# Designing a nanobody against acylphosphatase

Target, MEYFSGRLGLGGASERAAEIRFEGVLGPSFVDFVMARATRLGLKGWIQDIGPSVLVLVEGPEALVDSFEITCSLGPIASRVDSWVRSDRSPGLNTVGFERRH

Starting nanobody, numbered straight along the chain like the target, QVQLQESGGGLVQAGGSLRLSCAASGNTSSIYAMGWYRQAPGKEREFVASIRSNGITRYADSVKGRFTISRDNAKNTVYLQMNSLKPEDTAVYYCAVAALDEDDPLLFDQYWGQGTQVTVSS

Computed backbone of the complex, before any changes:
């Protein structure tokens, strides 16, 4: 029950884009986890392991982007997210779904 | 599904203490992490603290040293001990749970409480 809106035509479902940089003990399992979550939520964007950080750019409905940030901050059992920083960006990504960049 | 019941909010003077509790029920065998977020009027919801099933805790910088998160695994209950409360801590506090998805171990299902009001008067 991640997201309910009681009103039609709400600005609360407006598109948001965010850059999120994760620090910690991350690795391939973290990248796979983020990819799976973004795909499940239908979000656009990309993830790139830029060691020592992992950089994510994500776009979608505000509630889903917020949920995505929260879930990724926990990370899978094999990783430990020590910190993360979100910076809002202008929407308008042209990716097809959510991609991994190398 | 997981249902969450929060308790422990209220009105307290600055410098005081409160203890929040959040009990999880339902399909709790796959709970991976429990934690707390808060939202003050006119502000975005912000992370407060979390505890993972392996015991790793995390705190927002604004609460480190004042708040302590703990979990009773047998009861699937998370606690937030809030000491040295400040007016800036005034917010609705939401319990959050992440549970491993039964069909995809790379995903979490995310559950939220209804929130409990904490008001710190000066």
């Amino acid at each position: 029950m991640e997201y309910f809106s009681g009103r039609l035509g709400l600005g609360g479902a407006s598109e948001r884009a965010a850059e999120i940089r994760f620090e910690g003990v991350l690795g391939p399992s973290f990248v796979d986890f983020v990819m799976a979550r973004a795909t499940r939520l239908g979000l656009k964007g990309w993830i790139q392991d830029i060691g020592p950080s992992v950089l994510v750019l994500v776009e979608g409905p505000e509630a889903l982007v917020d949920s995505f940030e929260i879930t990724c901050s926990l990370g899978p059992i094999a990783s430990r997210v020590d910190s993360w920083v979100r910076s809002d960006r202008s929407p308008g990504l042209n990716t097809v779904g959510f991609e991994r960049r190398h | 599904q997981v249902q969450l019941q929060e308790s422990g909010g209220g009105l307290v003077q600055a410098g005081g203490s409160l203890r929040l509790s959040c009990a999880a029920s339902g399909n709790t065998s796959s709970i991976y992490a429990m934690g707390w977020y808060r939202q003050a009027p006119g502000k975005e919801r912000e992370f407060v603290a979390s505890i993972r099933s392996n015991g790793i805790t995390r705190y927002a910088d604004s609460v480190k040293g004042r708040f302590t998160i703990s979990r009773d695994n047998a009861k699937n209950t998370v606690y937030l001990q809030m000491n040295s409360l400040k007016p800036e801590d005034t917010a609705v506090y939401y319990c959050a749970v992440a549970a491993l998805d039964e069909d995809d171990p790379l995903l979490f299902d995310q559950y939220w409480g209804q929130g409990t009001q904490v008001t710190v008067s000066s």

Every structure and every outcome below is a computer prediction; none of it has been measured in an assay.

## 1. I56R

What happens when I56, a greasy residue in the binder's CDR2, gives way to a long, positively charged arginine? By the model, the variant is far less likely to bind than the starting design, which remains the current lead. In that lead, I56 rests against the target's R80, on a strand. With R56 the model finds no placement it can trust, so there are no new contacts to read. The likely trouble is charge: the replacement sets one positive side chain against another.

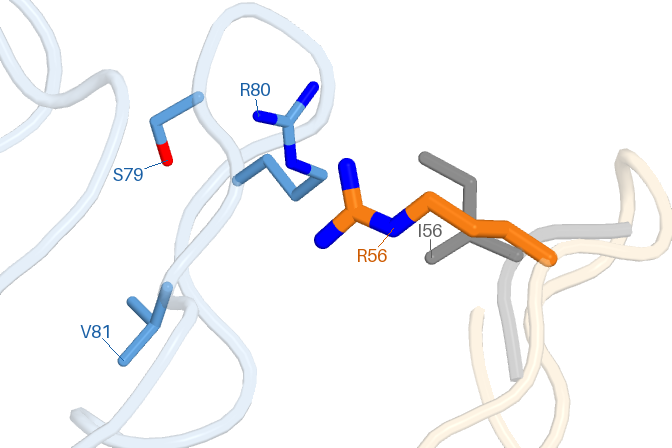
I56R, with the old side chain in gray, the new one in orange and the target's S79, R80 and V81 in blue; the variant is laid onto the earlier design's pose. In every panel, a dashed line is a polar contact in that particular model; the text follows the consensus of the predictions, so the two can differ.

## 2. I56W

What if the same I56 becomes tryptophan, which is large, aromatic and uncharged? This variant is more likely to bind, by the model, and it becomes the current lead. W56 still packs against the target's R80, as I56 did. Elsewhere, the binder's R52 gives up a hydrogen bond to the backbone of the target's P76, so the gain comes despite a loss. A reasonable inference is that the broad aromatic ring covers R80 better than isoleucine can, without adding a charge.

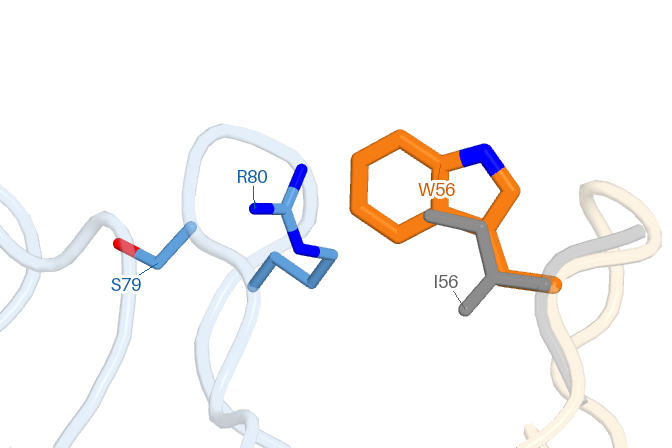
I56W beside the target's S79 and R80.

## 3. R52K

Arginine and lysine are both long and positively charged, so can K stand in for R52 in CDR2? Not fully: the variant is less likely to bind, by the model, and the current lead keeps R52. That arginine hydrogen-bonds to the backbone of the target's L74, I77 and S79 and packs on I77. K52 bonds to the backbone of L74, P76 and S79 and packs on L74 instead.

The whole pose also shifts. The binder's L107 gains contact with the target's A36, while D104 loses its salt bridge to R40 and Q110 loses a hydrogen bond to the backbone of S67. Perhaps lysine, with its single charged amine, is a poorer match for this stretch of backbone, but the shift clouds the explanation.

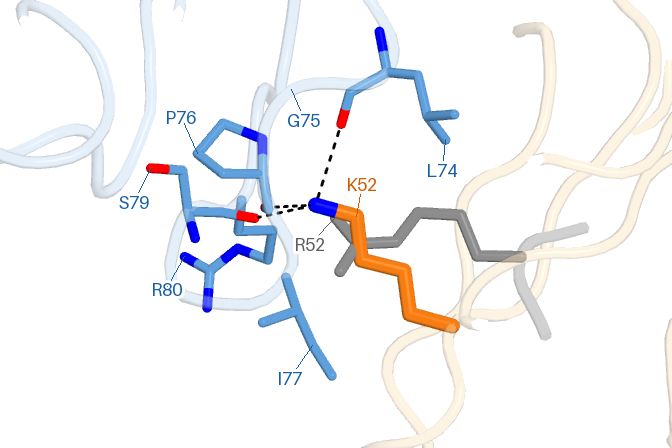
R52K beside the target's L74, G75, P76, I77, S79 and R80.

## 4. W56E

If a positive charge fails at position 56, would a negative one succeed opposite the target's R80? The model says no: the variant is far less likely to bind, and W56 stays in the current lead. W56 packs on R80, whereas E56 yields no dependable pose. Simple attraction between opposite charges would have predicted otherwise. Taken with the arginine variant, this suggests that the spot rewards uncharged bulk over charge of either sign.

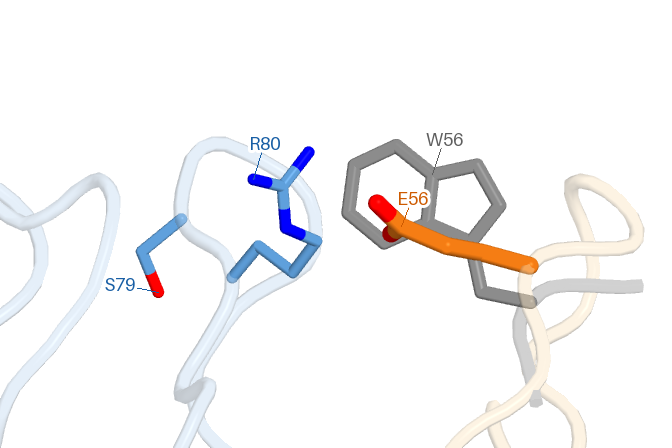
W56E beside the target's S79 and R80.

## 5. N54I

N54, also in CDR2, is small and polar; does a greasy isoleucine do better there? The variant is far less likely to bind, by the model, so the current lead is unchanged. N54 packs on the target's I77, in a loop, and one might expect isoleucine to suit such a neighbor. Yet I54 leaves the model without a reliable pose, and the contacts do not say why.

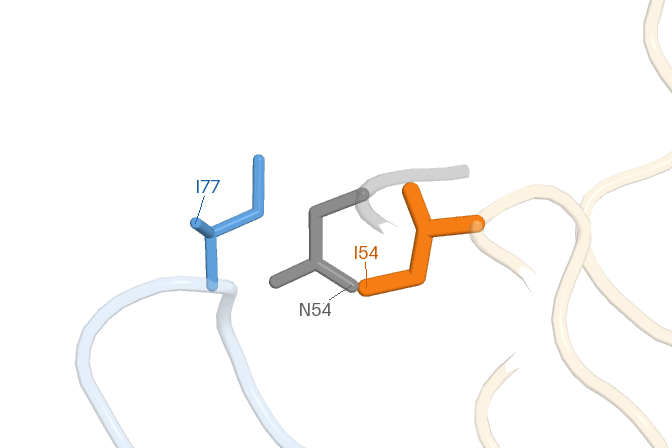
N54I beside the target's I77.

## 6. L106V

Does it matter if L106, in CDR3, is trimmed to the slightly smaller valine? Hardly, by the model: the variant is about as likely to bind, and the current lead stays as it is. L106 packs on the target's A36, on a helix; V106 touches both A36 and F33. Away from the replacement, the binder's R58 gains a hydrogen bond to the backbone of S73 and contact with W84. Both side chains are greasy, which probably explains why so little changes.

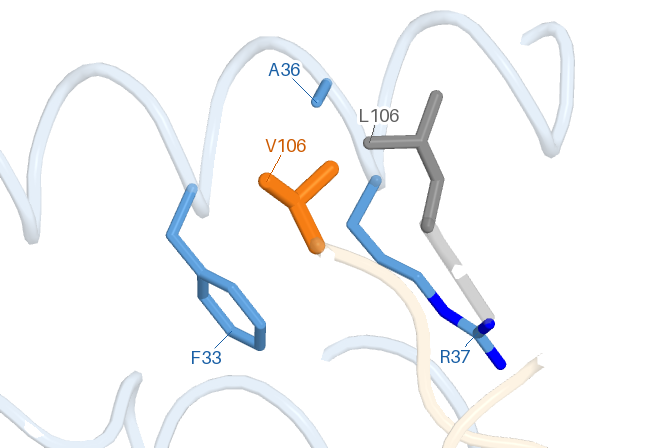
L106V beside the target's F33, A36 and R37.

## 7. Y32I

Y32, in CDR1, carries both an aromatic ring and a hydroxyl; can isoleucine, with neither, replace it? The variant is far less likely to bind, by the model, and the current lead keeps its tyrosine. Y32 hydrogen-bonds to the backbone of the target's G75 and I77. Isoleucine's side chain cannot form hydrogen bonds, which probably accounts for much of the harm, though the model gives I32 no trustworthy pose to confirm it.

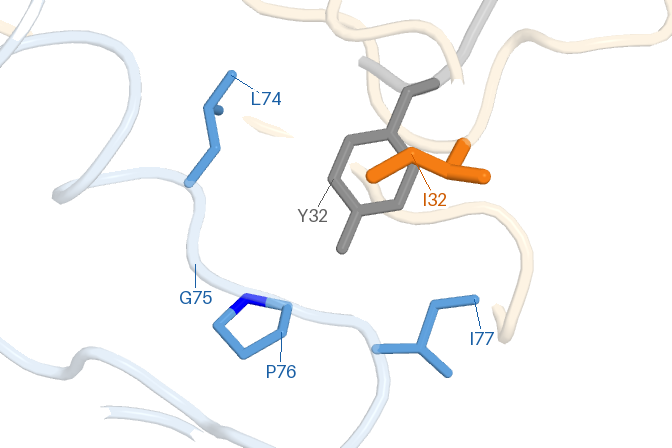
Y32I beside the target's L74, G75, P76 and I77.

## 8. Y32R

If hydrogen bonding is what counts, would arginine, which is rich in it, serve at position 32? Again the variant is far less likely to bind, by the model, and the current lead holds. The bonds from Y32 to the backbone of the target's G75 and I77 have no visible successor, because R32 gets no confident placement. So the ability to hydrogen-bond is apparently not enough on its own; the tyrosine's uncharged ring may matter too.

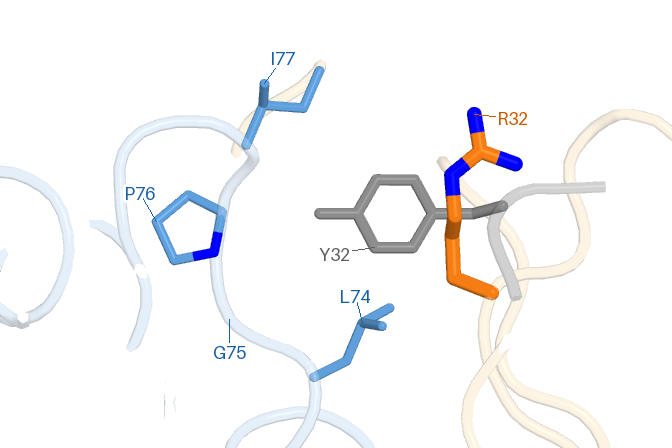
Y32R beside the target's L74, G75, P76 and I77.

## 9. N54P

What does proline, rigid and unable to hydrogen-bond through its side chain, do at position 54? It makes the variant less likely to bind, by the model, though the drop is smaller than with isoleucine. The current lead keeps N54, which packs on the target's I77; P54 makes no lasting contact with the target. That lost contact, along with the lost polarity, is a plausible cause.

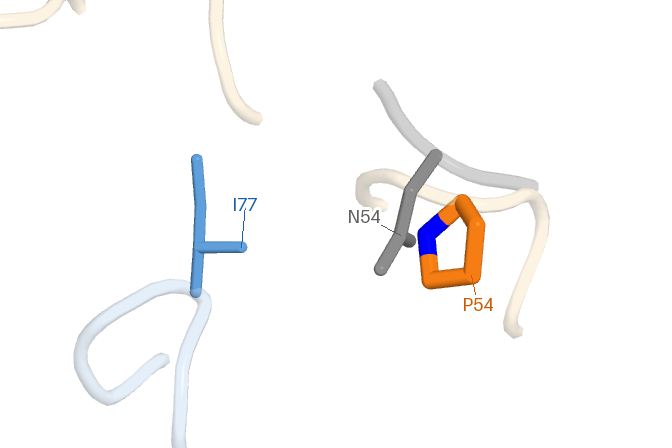
N54P beside the target's I77.

## 10. R58N

R58 sits late in CDR2; what follows when this long, charged residue becomes a short, neutral asparagine? The variant is far more likely to bind, by the model, and becomes the current lead, now with W56 and N58. R58 hydrogen-bonds to the backbone of the target's D82 and packs on that residue. N58 hydrogen-bonds to the backbone of V81 instead.

The pose shifts as well, and the binder's R52 regains its hydrogen bond to the backbone of P76. Giving up a positive charge beside an acidic residue looks like a loss on paper, so charge does not explain the gain. The shorter side chain may let the surrounding surfaces settle better, but that is only an inference.

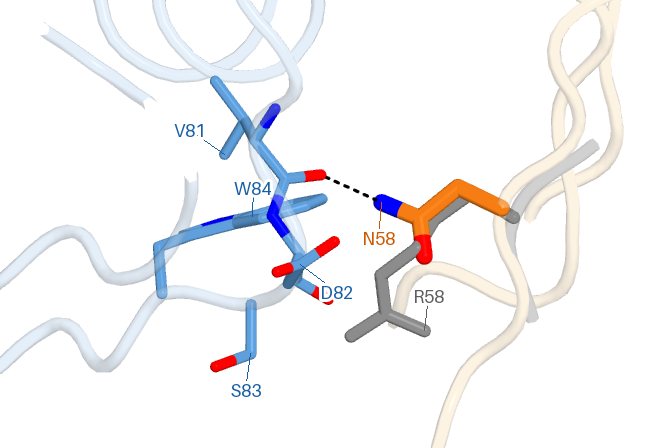
R58N beside the target's V81, D82, S83 and W84.

## 11. Y32S

Serine keeps a hydroxyl but drops the ring: is that enough at position 32? No; the variant is far less likely to bind, by the model, and the current lead retains Y32. Here Y32 packs on the target's L74 and I77 and hydrogen-bonds to the backbone of G75 and I77. S32 gives no dependable pose. Isoleucine, arginine and serine each lack some part of what tyrosine offers, which suggests that ring and hydroxyl work together.

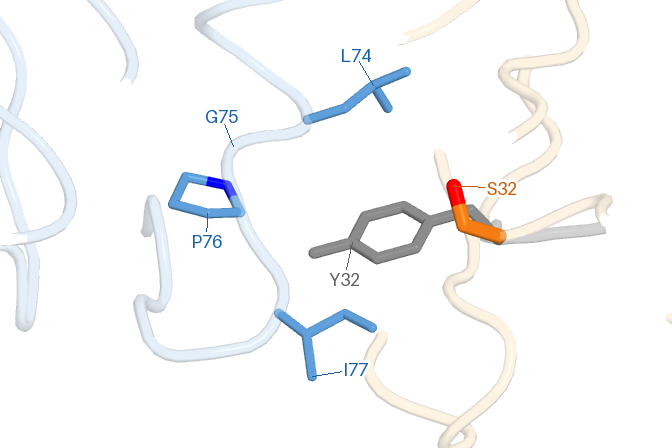
Y32S beside the target's L74, G75, P76 and I77.

## 12. P105Q

Can P105, in CDR3, be exchanged for the flexible, polar glutamine? By the model, that variant is far less likely to bind, and the current lead keeps proline. The backbone of P105 hydrogen-bonds to the target's R37, while Q105 holds no steady contact.

The pose moves too. The binder's Y32 loses L74, and D104 loses both its packing and its salt bridge with R40, although D101 picks up a salt bridge to R40. The binder's E44 ends up near the target's E62 and D66, all of them negative. That crowding of like charges probably adds to the cost.

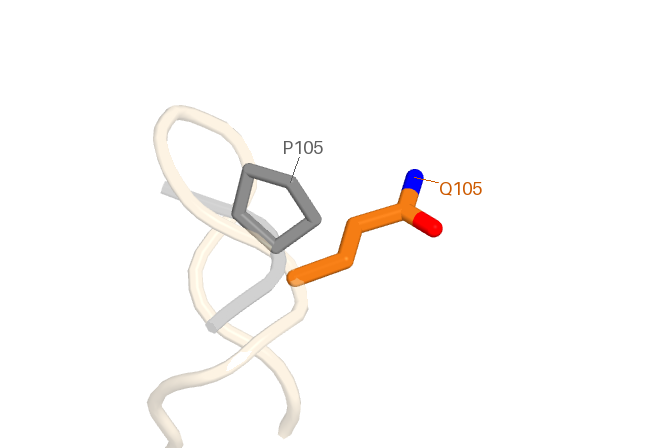
P105Q, with the old binder laid onto the new pose; no target residue is close enough to be drawn.

## 13. L106V

The current lead has changed since valine was last tried at 106; does the answer change too? It does: this time the variant is less likely to bind, by the model, and L106 stays. In this lead, L106 packs on the target's A36 and R40, and its backbone hydrogen-bonds to R37. V106 makes only slight contact with F33 and A36.

The backbone of the binder's F108 takes up a bond to R37, but Y32 loses contact with L74 and D104 with R40. Valine's smaller surface probably matters more now that leucine reaches more of the target.

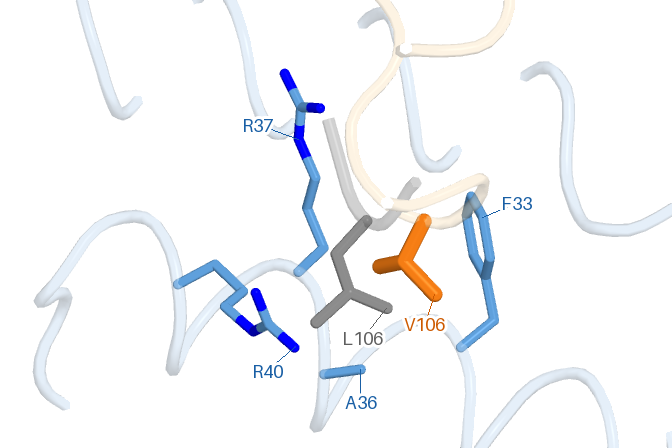
L106V beside the target's F33, A36, R37 and R40.

## 14. N54D

Asparagine and aspartate are nearly the same size, but aspartate is negatively charged; what does that do at position 54? The variant is more likely to bind, by the model, and becomes the current lead, carrying D54, W56 and N58. D54 packs on the target's I77 just as N54 did. Nearby, the binder's W56 adds contact with V81, and N58 with D82. Those additions may help, but the contacts at position 54 itself do not show what the charge contributes.

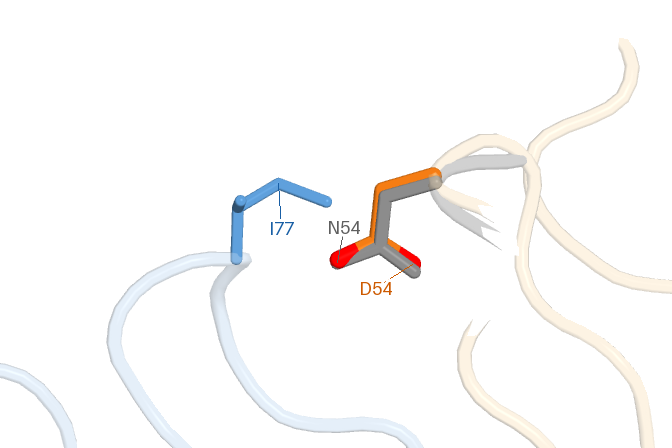
N54D beside the target's I77.

## 15. Q110Y

Could Q110, near the end of CDR3, be replaced by the larger, aromatic tyrosine? By the model it makes little difference: the variant is about as likely to bind, and the current lead keeps Q110. Q110 hydrogen-bonds to the target's S67, side chain and backbone, and to the side chain of T71, while packing on S67 and I70. Y110 keeps the packing and bonds to T71 alone, through both side chain and backbone. N58 loses its hydrogen bond to the backbone of D82. Tyrosine is also able to hydrogen-bond, which may be why the exchange roughly balances.

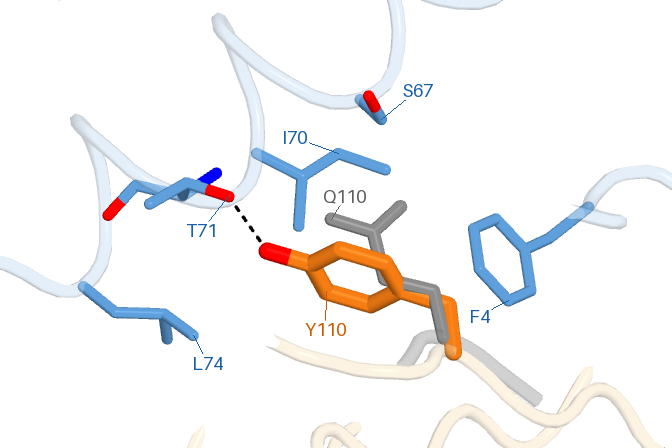
Q110Y beside the target's F4, S67, I70, T71 and L74.

## 16. R52N

Lysine was a poor substitute at position 52; how does the short, neutral asparagine fare? Worse still: the variant is far less likely to bind, by the model, and R52 stays in the current lead. R52 hydrogen-bonds to the backbone of the target's L74, P76, I77 and S79 and packs on I77. N52 gets no reliable pose. Asparagine is probably too short to span that stretch, and it lacks the charge.

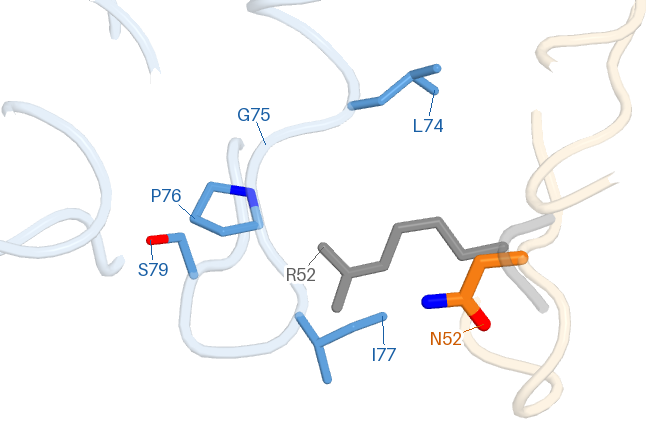
R52N beside the target's L74, G75, P76, I77 and S79; the variant is laid onto the earlier design's pose.

## 17. R52Y

And if size is restored at position 52 with tyrosine, but not the charge? The variant is again far less likely to bind, by the model, and the current lead stands. The bonds from R52 to the backbone of L74, P76, I77 and S79 have no modelled replacement, since Y52 finds no confident pose. Bulk alone, it seems, does not substitute for a long, positively charged side chain.

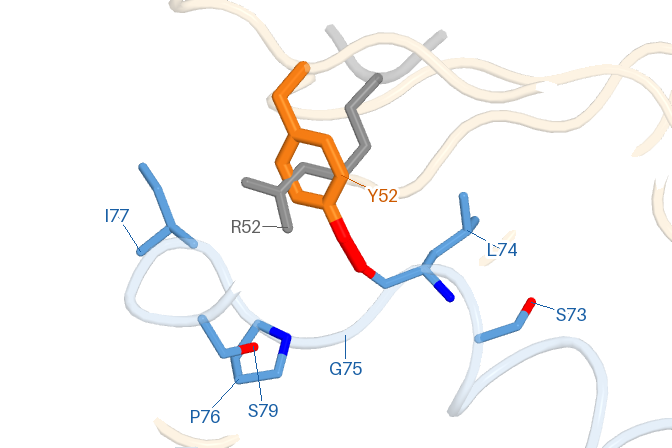
R52Y beside the target's S73, L74, G75, P76, I77 and S79.

## What this target wants from a binder

The best design combines I56W, R58N and N54D, and is far more likely to bind than the starting one, by the model: QVQLQESGGGLVQAGGSLRLSCAASGNTSSIYAMGWYRQAPGKEREFVASIRSDGWTNYADSVKGRFTISRDNAKNTVYLQMNSLKPEDTAVYYCAVAALDEDDPLLFDQYWGQGTQVTVSS

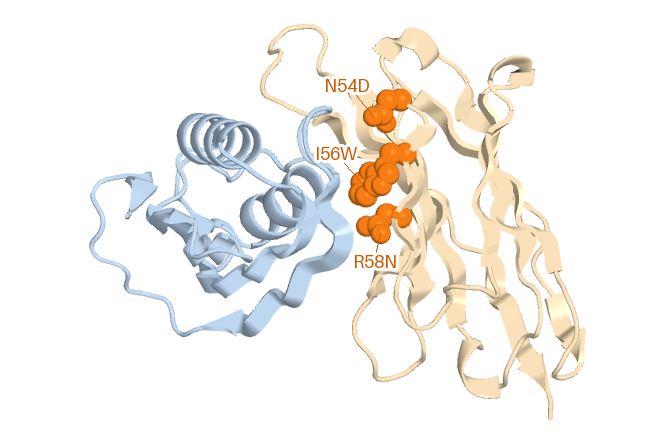
The whole final complex, with the target in pale blue, the binder in pale orange and the side chains that differ from the start as orange spheres.

The predictions favor a binder that grips the target's loop from L74 to S79. At position 32 they favor tyrosine, ring and hydroxyl together. At 52 they favor arginine: lysine costs something, and uncharged residues cost far more.

Position 54 favors a small polar side chain, aspartate above asparagine, and disfavors isoleucine and proline. Position 56, against R80, favors broad, uncharged bulk; avoid charge of either sign. At 58, short and neutral asparagine beats arginine, though the pose shifted with that replacement, so the reason remains open.

In CDR3, keep P105, and prefer leucine at 106, where valine ranges from neutral to harmful depending on the rest of the design. Position 110 tolerates glutamine or tyrosine, both able to hydrogen-bond near T71. F108, which packs on F33, T71 and L74, and D104, which pairs with R40, also belong to the final interface, but neither was varied, so their importance is untested even by the model.